Side-chain swaps in a minibinder against a Bacteroidales Fic family protein

The binder covers a mostly nonpolar patch on a Fic family protein from Bacteroidales, where a loop near the start of the chain lies beside a short strand and the helix that follows it. Charged and polar side chains border the patch.

Target sequence, possibly one domain of the protein: MKLILAIGVVEMSVKEMLTALELKERKSFISLYLNPAINEGYVSMLYSDSPRHPHQKYLLTIKGLAVYNEFKEMEK

Starting binder, 84 residues: SREERILAEFESLLNEIIAAGMFKKSARAARRLYRGIKVYARMLAKETSRSNRKFLKSAIRQAGEQGKQAFKDFKVEKALGKPN

Predicted structure:
């Protein structure tokens, strides 16, 4: 939930996501938040052909955008 | 198209912030939004599903609105003489 709101409509690196969520532990963030979001289809890699791309970025999928829109509507 | 206008307007705003030179936080924020808009615009160009196109257009429009807000913040900071 907080990850989807943190990303929104921008592309982010892992470092940028950690900063937005005020988290410090990269490995635990990836295993507990990022990988599940990717596996469930809410987040995707910008460079899907190169998972270990040195400048890898992440963004919401269409499914993730649908959830994001619902959260934004609730804030109205 | 509306989405093409949003992208063109955003590029212009981004260039203005970069040209100012002392507003690095505003420039970083704008670059992230601009790159996101470009990614979703490329997806939209390939997408044929009406529902999927609706979500992509919404994402581009929301990023454009966030960009307008970031530009307002930049103009306030510039007017006050406070680099960021």
């Amino acid at each position: 939930m907080k990850l989807i709101l943190a990303i929104g409509v921008v592309e982010m690196s892992v470092k940028e996501m950690l900063t937005a969520l005020e988290l410090k532990e990269r490995k635990s963030f990836i295993s507990l938040y990022l990988n599940p979001a990717i596996n469930e289809g809410y987040v995707s890699m910008l460079y899907s052909d190169s998972p270990r791309h040195p400048h890898q970025k992440y963004l919401l999928t269409i499914k993730g955008l649908a959830v994001y829109n619902e959260f934004k509507e609730m804030e109205k | 198209s509306r989405e093409e206008r949003i992208l063109a307007e955003f590029e212009s705003l981004l260039n203005e912030i970069i040209a100012a030179g002392m507003f690095k936080k505003s420039a970083r924020a704008a670059r992230r939004l601009y790159r996101g808009i470009k990614v979703y615009a490329r997806m939209l160009a390939k997408e044929t599903s009406r529902s999927n196109r609706k979500f992509l257009k919404s994402a581009i429009r929301q990023a454009g609105e966030q960009g307008k807000q970031a530009f307002k913040d930049f103009k306030v900071e510039k007017a006050l003489g406070k680099p960021n």

The binder's second helix runs across the target's loop at Val9, Val10 and Glu11 and its strand at Leu59 and Leu60. The third helix meets target Ile62, Leu65, Ala66 and Asn69, and also reaches Val9. Every structure and every verdict on binding here comes from computation, with nothing measured. Swaps always refer to binder positions.

The likely effect of V39T is that binding gets stronger. Binder Val39, in the second helix, rests against target Leu46 and Leu59. Threonine has a similar shape and keeps the Leu59 contact, while its hydroxyl adds a hydrogen bond to target Glu11. That bond may outweigh the packing lost at Leu46 and between binder Arg35 and Glu11. This mutant becomes the running best.

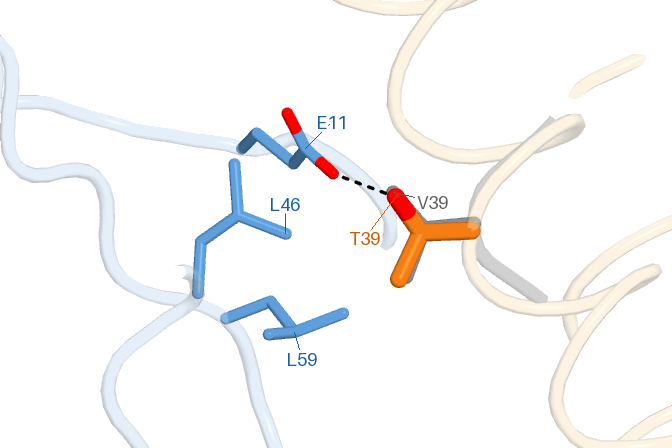
V39T beside target Glu11, Leu46 and Leu59, with the old side chain gray, the new one orange and target residues blue. Each close-up shows one of several predicted models, with close polar atoms joined by dashes; the discussion ignores those that don't recur across predictions.

R35G+F55I: a much better binder, by prediction. In the second helix, binder Arg35 only grazes target Glu11, as does the glycine replacing it. In the third, Phe55 lies on target Ile62 and Ala66, whereas isoleucine lies on Ile62 and Leu65. Elsewhere, binder Arg32 gains a backbone hydrogen bond with Glu11 and binder Met43 reaches Ile62, though Thr39 loses its bond to Glu11. The smaller side chains may let the helices settle more snugly, but neither swap can be credited alone. Both are carried forward.

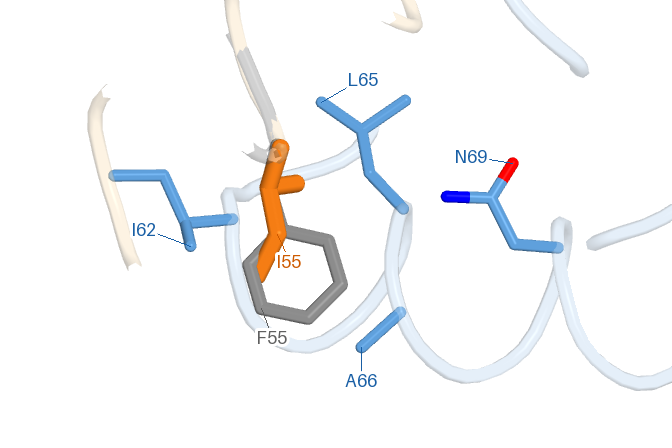
F55I with target Ile62, Leu65, Ala66 and Asn69.

Consider L33A. Relative to the running best, predicted affinity is lowered. Binder Leu33, in the second helix, covers target Val10, which alanine scarcely reaches. Leaving that nonpolar loop residue less buried is the probable cost, and Leu33 stays.

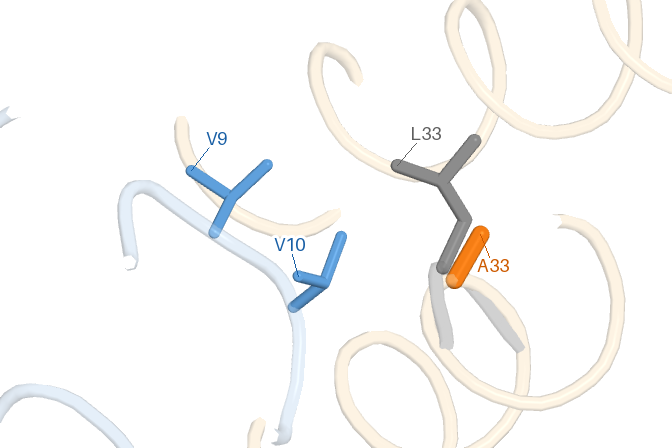
L33A with target Val9 and Val10.

The expected effect of Y40V+L56F is that binding gets much weaker. Binder Tyr40, in the second helix, sets its ring among target Val9, Leu59 and Leu65 and hydrogen bonds to the backbone of Leu60. Binder Leu56, in the third, leans on target Ile62. The mutant cannot be placed reliably on the target. Valine lacks both the reach and the hydroxyl of tyrosine, and phenylalanine may crowd Ile62, but their effects cannot be separated.

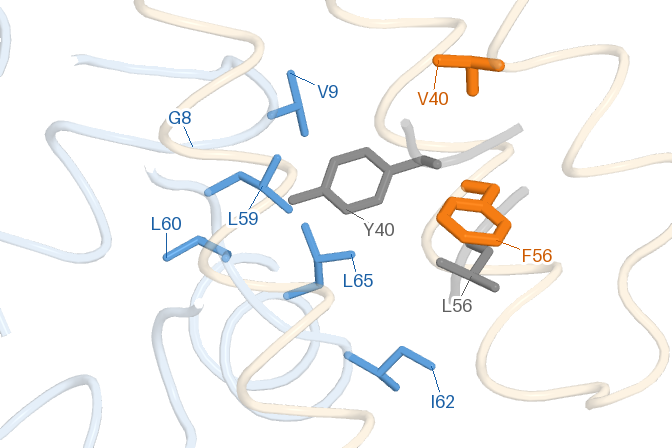
Y40V+L56F laid onto the earlier design's pose, with target Gly8, Val9, Leu59, Leu60, Ile62 and Leu65.

T39L: a worse binder, as modelled. Binder Thr39 touches target Leu59, and the longer leucine reaches Leu46 as well. However, binder Arg32 comes away from target Val10, so the added bulk may disturb the fit farther along the helix. Threonine, favored over both nonpolar alternatives, is kept.

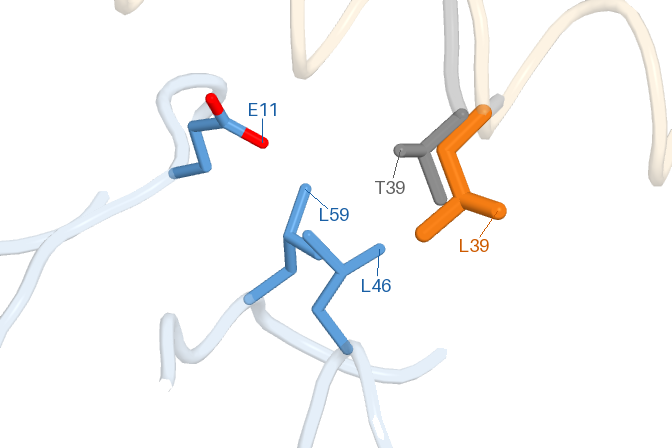
T39L with target Glu11, Leu46 and Leu59.

Consider G36Y. Computed affinity falls far below that of the running best. Binder Gly36 sits where the second helix passes the target's loop, just brushing Val9 and Glu11. With tyrosine there, no dependable bound arrangement emerges. Glycine's light contact probably reflects a gap too narrow for a ring.

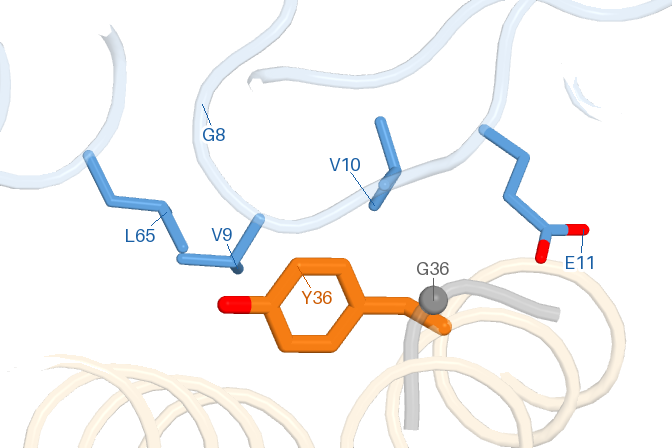
G36Y with target Gly8, Val9, Val10, Glu11 and Leu65.

The predicted effect of R32E+L33Q is much weaker binding. Binder Arg32, in the second helix, lies along target Val10 and Glu16, forms a salt bridge with Glu16 and shares a backbone hydrogen bond with Glu11. Glutamate loses these contacts and puts a negative charge near that of Glu16. Next door, glutamine only skims target Val9 and Val10, giving up leucine's hold on Val10. Repulsion and lost nonpolar contact may both contribute.

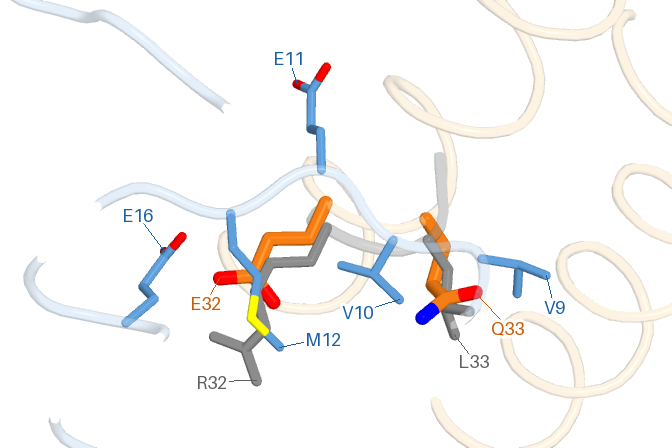
R32E+L33Q with target Val9, Val10, Glu11, Met12 and Glu16.

E47N: a far worse binder in the prediction. Binder Glu47, in the loop between the second and third helices, has only a glancing contact with target Ile62, yet the asparagine mutant has no trustworthy placement. The contacts do not explain so large a loss.

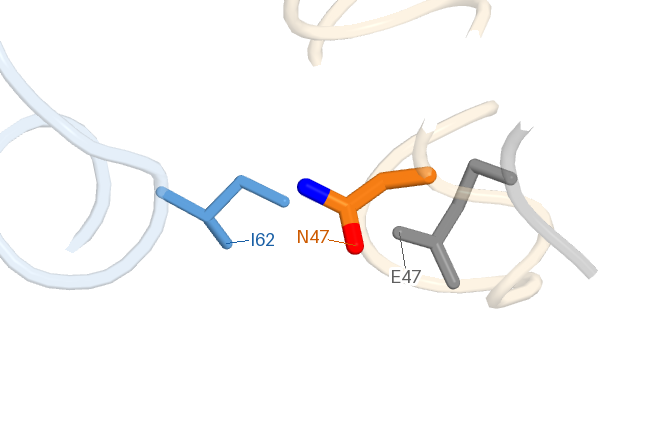
E47N laid onto the earlier design's pose, with target Ile62.

Consider G36N+Y40F. Against the running best, modelled affinity is sharply lowered. Where glycine hardly meets the loop, binder Asn36 presses on target Val9, Val10 and Glu11 and hydrogen bonds to their backbone. Binder Phe40 keeps target Val9 and Leu65, but loses Leu59 and, lacking a hydroxyl, the bond to Leu60. The backbone bond between binder Arg32 and Glu11 also goes. The new contacts apparently fail to repay these losses, though either swap could be responsible.

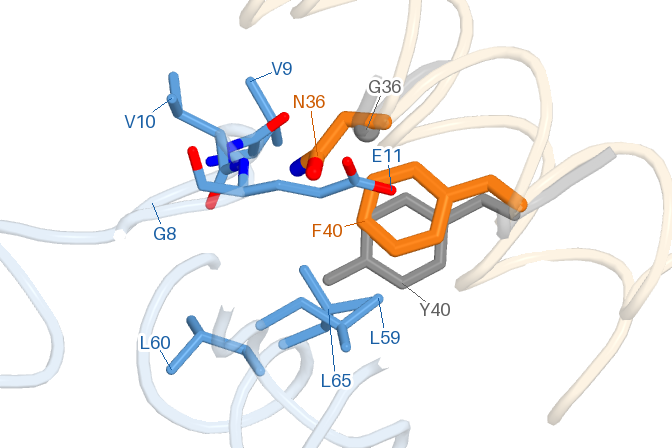
G36N+Y40F with target Gly8, Val9, Val10, Glu11, Leu59, Leu60 and Leu65.

A59V is expected to make binding much weaker. Binder Ala59, in the third helix, points its methyl group at target Leu65. Valine keeps that contact and adds target Val9, so lost packing is not the explanation. A branched side chain may be too wide for this spot, and valine also suits a helix less well than alanine.

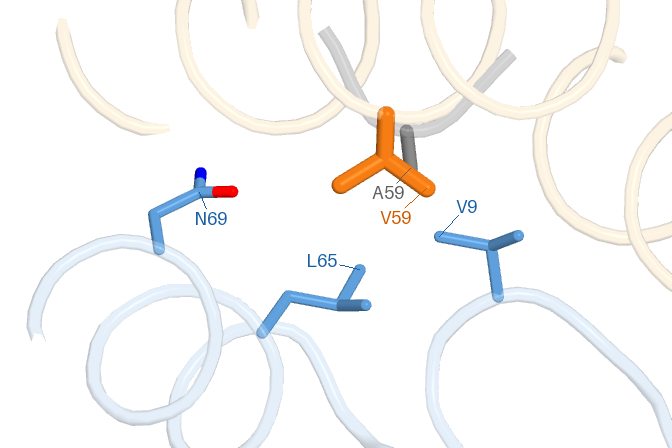
A59V with target Val9, Leu65 and Asn69.

A59W: a much poorer binder, as computed. The largest side chain replaces the methyl group facing target Leu65, and the bound position becomes uncertain. Together with the valine result, this suggests that the third helix lies too close to the target here to accept more bulk.

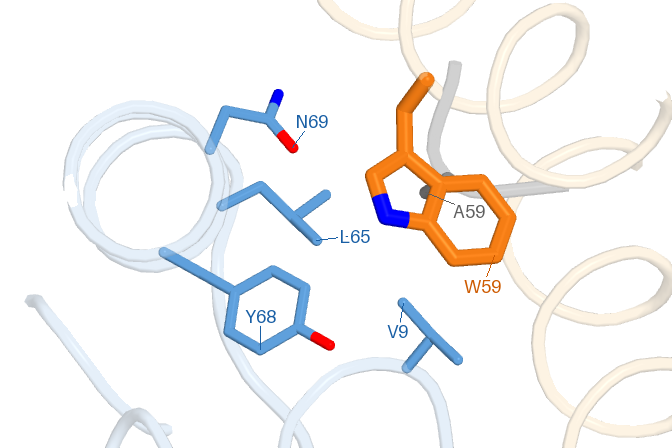
A59W with target Val9, Leu65, Tyr68 and Asn69.

Consider Y40W. Relative to the running best, expected affinity is lowered. Tryptophan retains tyrosine's contacts with target Val9, Leu59 and Leu65, but the hydrogen bond to the Leu60 backbone is gone. This single swap suggests that an aromatic ring does part of the job and that tyrosine's hydroxyl, or its slimmer shape, adds to it.

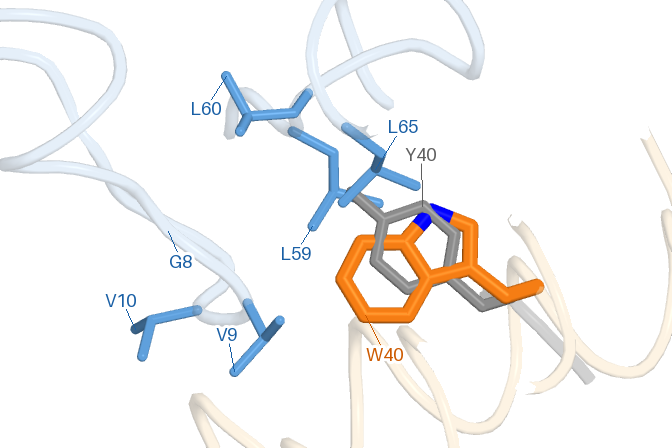
Y40W with target Gly8, Val9, Val10, Leu59, Leu60 and Leu65.

The modelled effect of R32T+E47W is that binding gets far weaker. Threonine is short and uncharged, so it cannot reproduce the salt bridge from binder Arg32 to target Glu16. Tryptophan puts a large ring in the binder's loop, where Glu47 just brushes target Ile62. No reliable complex is obtained, and since asparagine alone is also costly at position 47, the loss cannot be assigned to position 32 alone.

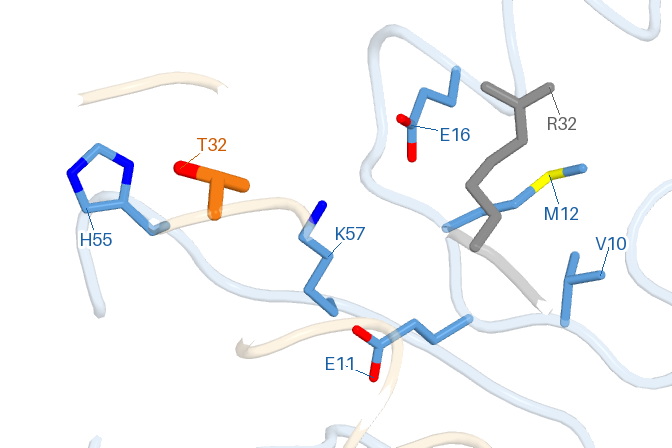
R32T laid onto the earlier design's pose, with target Val10, Glu11, Met12, Glu16, His55 and Lys57.

Y40A+I55Y: predicted to be a much worse binder. Alanine removes the ring and hydroxyl with which binder Tyr40 joins the target's loop, strand and helix. At binder position 55, tyrosine restores an aromatic ring where isoleucine fits against target Ile62 and Leu65. The mutant's placement is unresolved, so a cavity at one site and crowding at the other remain possibilities only.

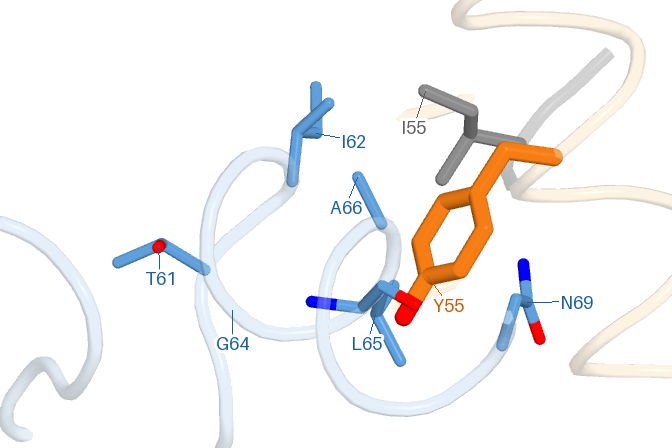
I55Y laid onto the earlier design's pose, with target Thr61, Ile62, Gly64, Leu65, Ala66 and Asn69.

Consider A63L. Predicted affinity drops steeply from that of the running best. Binder Ala63, in the third helix, touches target Val9, and leucine does too, but the backbone bond between binder Arg32 and target Glu11 disappears. The larger side chain may wedge the binder away from the target's loop.

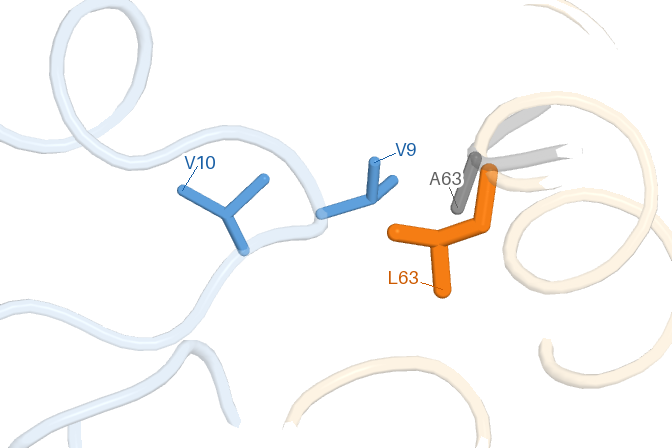
A63L with target Val9 and Val10.

The computed effect of M43V+A59M is a large weakening of binding. Binder Met43 extends from the second helix to target Ile62, a distance valine may not span. Methionine at position 59 again adds bulk opposite target Leu65. No convincing complex is available to inspect. Crowding would agree with the other swaps at 59, leaving the share of M43V unknown.

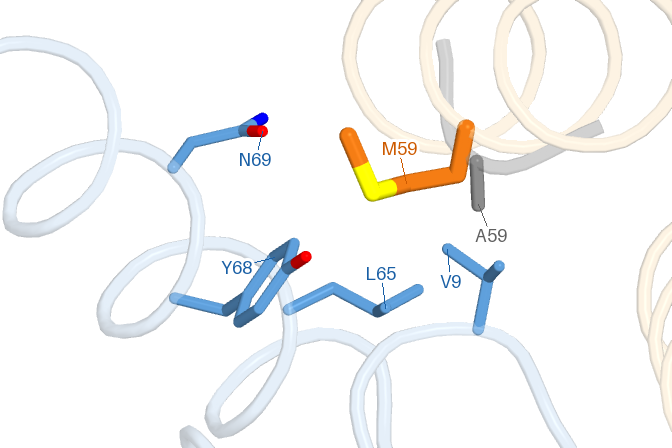
A59M with target Val9, Leu65, Tyr68 and Asn69.

R32Y: a far worse binder, by prediction. Like arginine, tyrosine lies against target Val10 and Glu16, but it offers Glu16 a neutral hydrogen bond in place of the salt bridge, and the backbone bond with Glu11 is lost. Arginine's positive charge and flexible reach seem to matter beyond simply covering this surface.

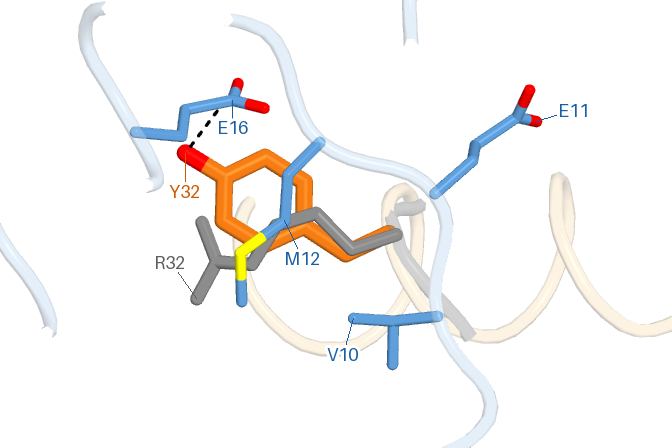
R32Y with target Val10, Glu11, Met12 and Glu16.

Consider F10M. Relative to the running best, predicted affinity is raised. Binder position 10 is in the first helix, and neither phenylalanine nor methionine makes a lasting contact with the target. The contacts do not explain the gain, though a change in how the binder's own helices fit together is possible. The swap is carried forward.

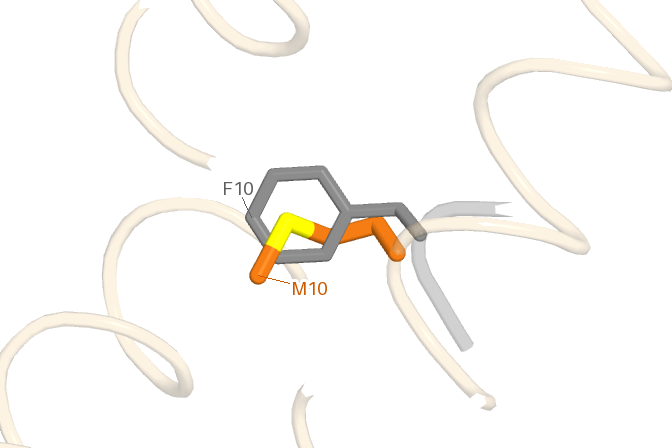
F10M, with no target residue near enough to be drawn.

The best design overall is V39T+R35G+F55I+F10M, which is predicted to bind far better than the start and has a confidently modelled interface.

Final sequence: SREERILAEMESLLNEIIAAGMFKKSARAARRLYGGIKTYARMLAKETSRSNRKILKSAIRQAGEQGKQAFKDFKVEKALGKPN

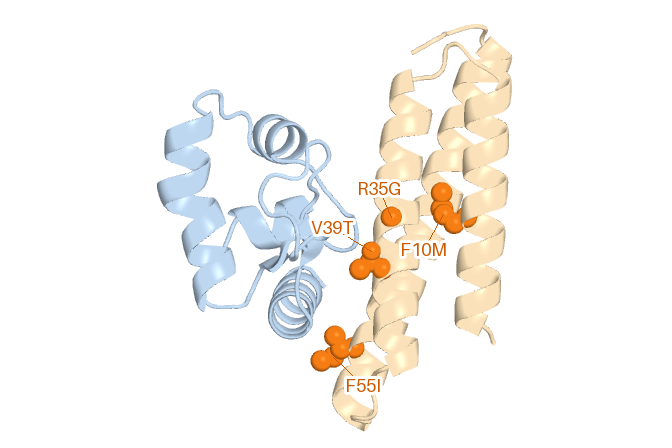
The final complex, with the target pale blue, the binder pale orange and the side chains that differ from the start as orange spheres.

The predictions favor a binder anchored by two residues of its second helix. Arginine at 32 pairs with target Glu16 and bonds backbone to backbone with Glu11. Tyrosine at 40 sits among target Val9, Leu59 and Leu65 and bonds to the Leu60 backbone. Around them, the preferred residues are leucine at 33 over target Val10 and a compact threonine at 39 against target Leu46 and Leu59. Binder Met43, Asn52, Ile55 and Leu56 surround target Ile62 with mostly aliphatic side chains, and binder Gln62 hydrogen bonds to target Asn69, although none of these is tested alone.

The predictions also favor small residues where the helices seem to pass closest to the target: glycine at 36 and alanine at 59 and 63. Binder Glu47 and Met10 are preferred for reasons the contacts do not reveal, while Gly35 is supported only together with Ile55. The changes to avoid are added bulk at 36, 39, 59 or 63, loss of the positive charge at 32, a shortened side chain at 33 and replacement of the tyrosine at 40. On this surface, extra contacts tend not to improve predicted binding when they come with a loosening of binder Arg32's hold on the target's loop.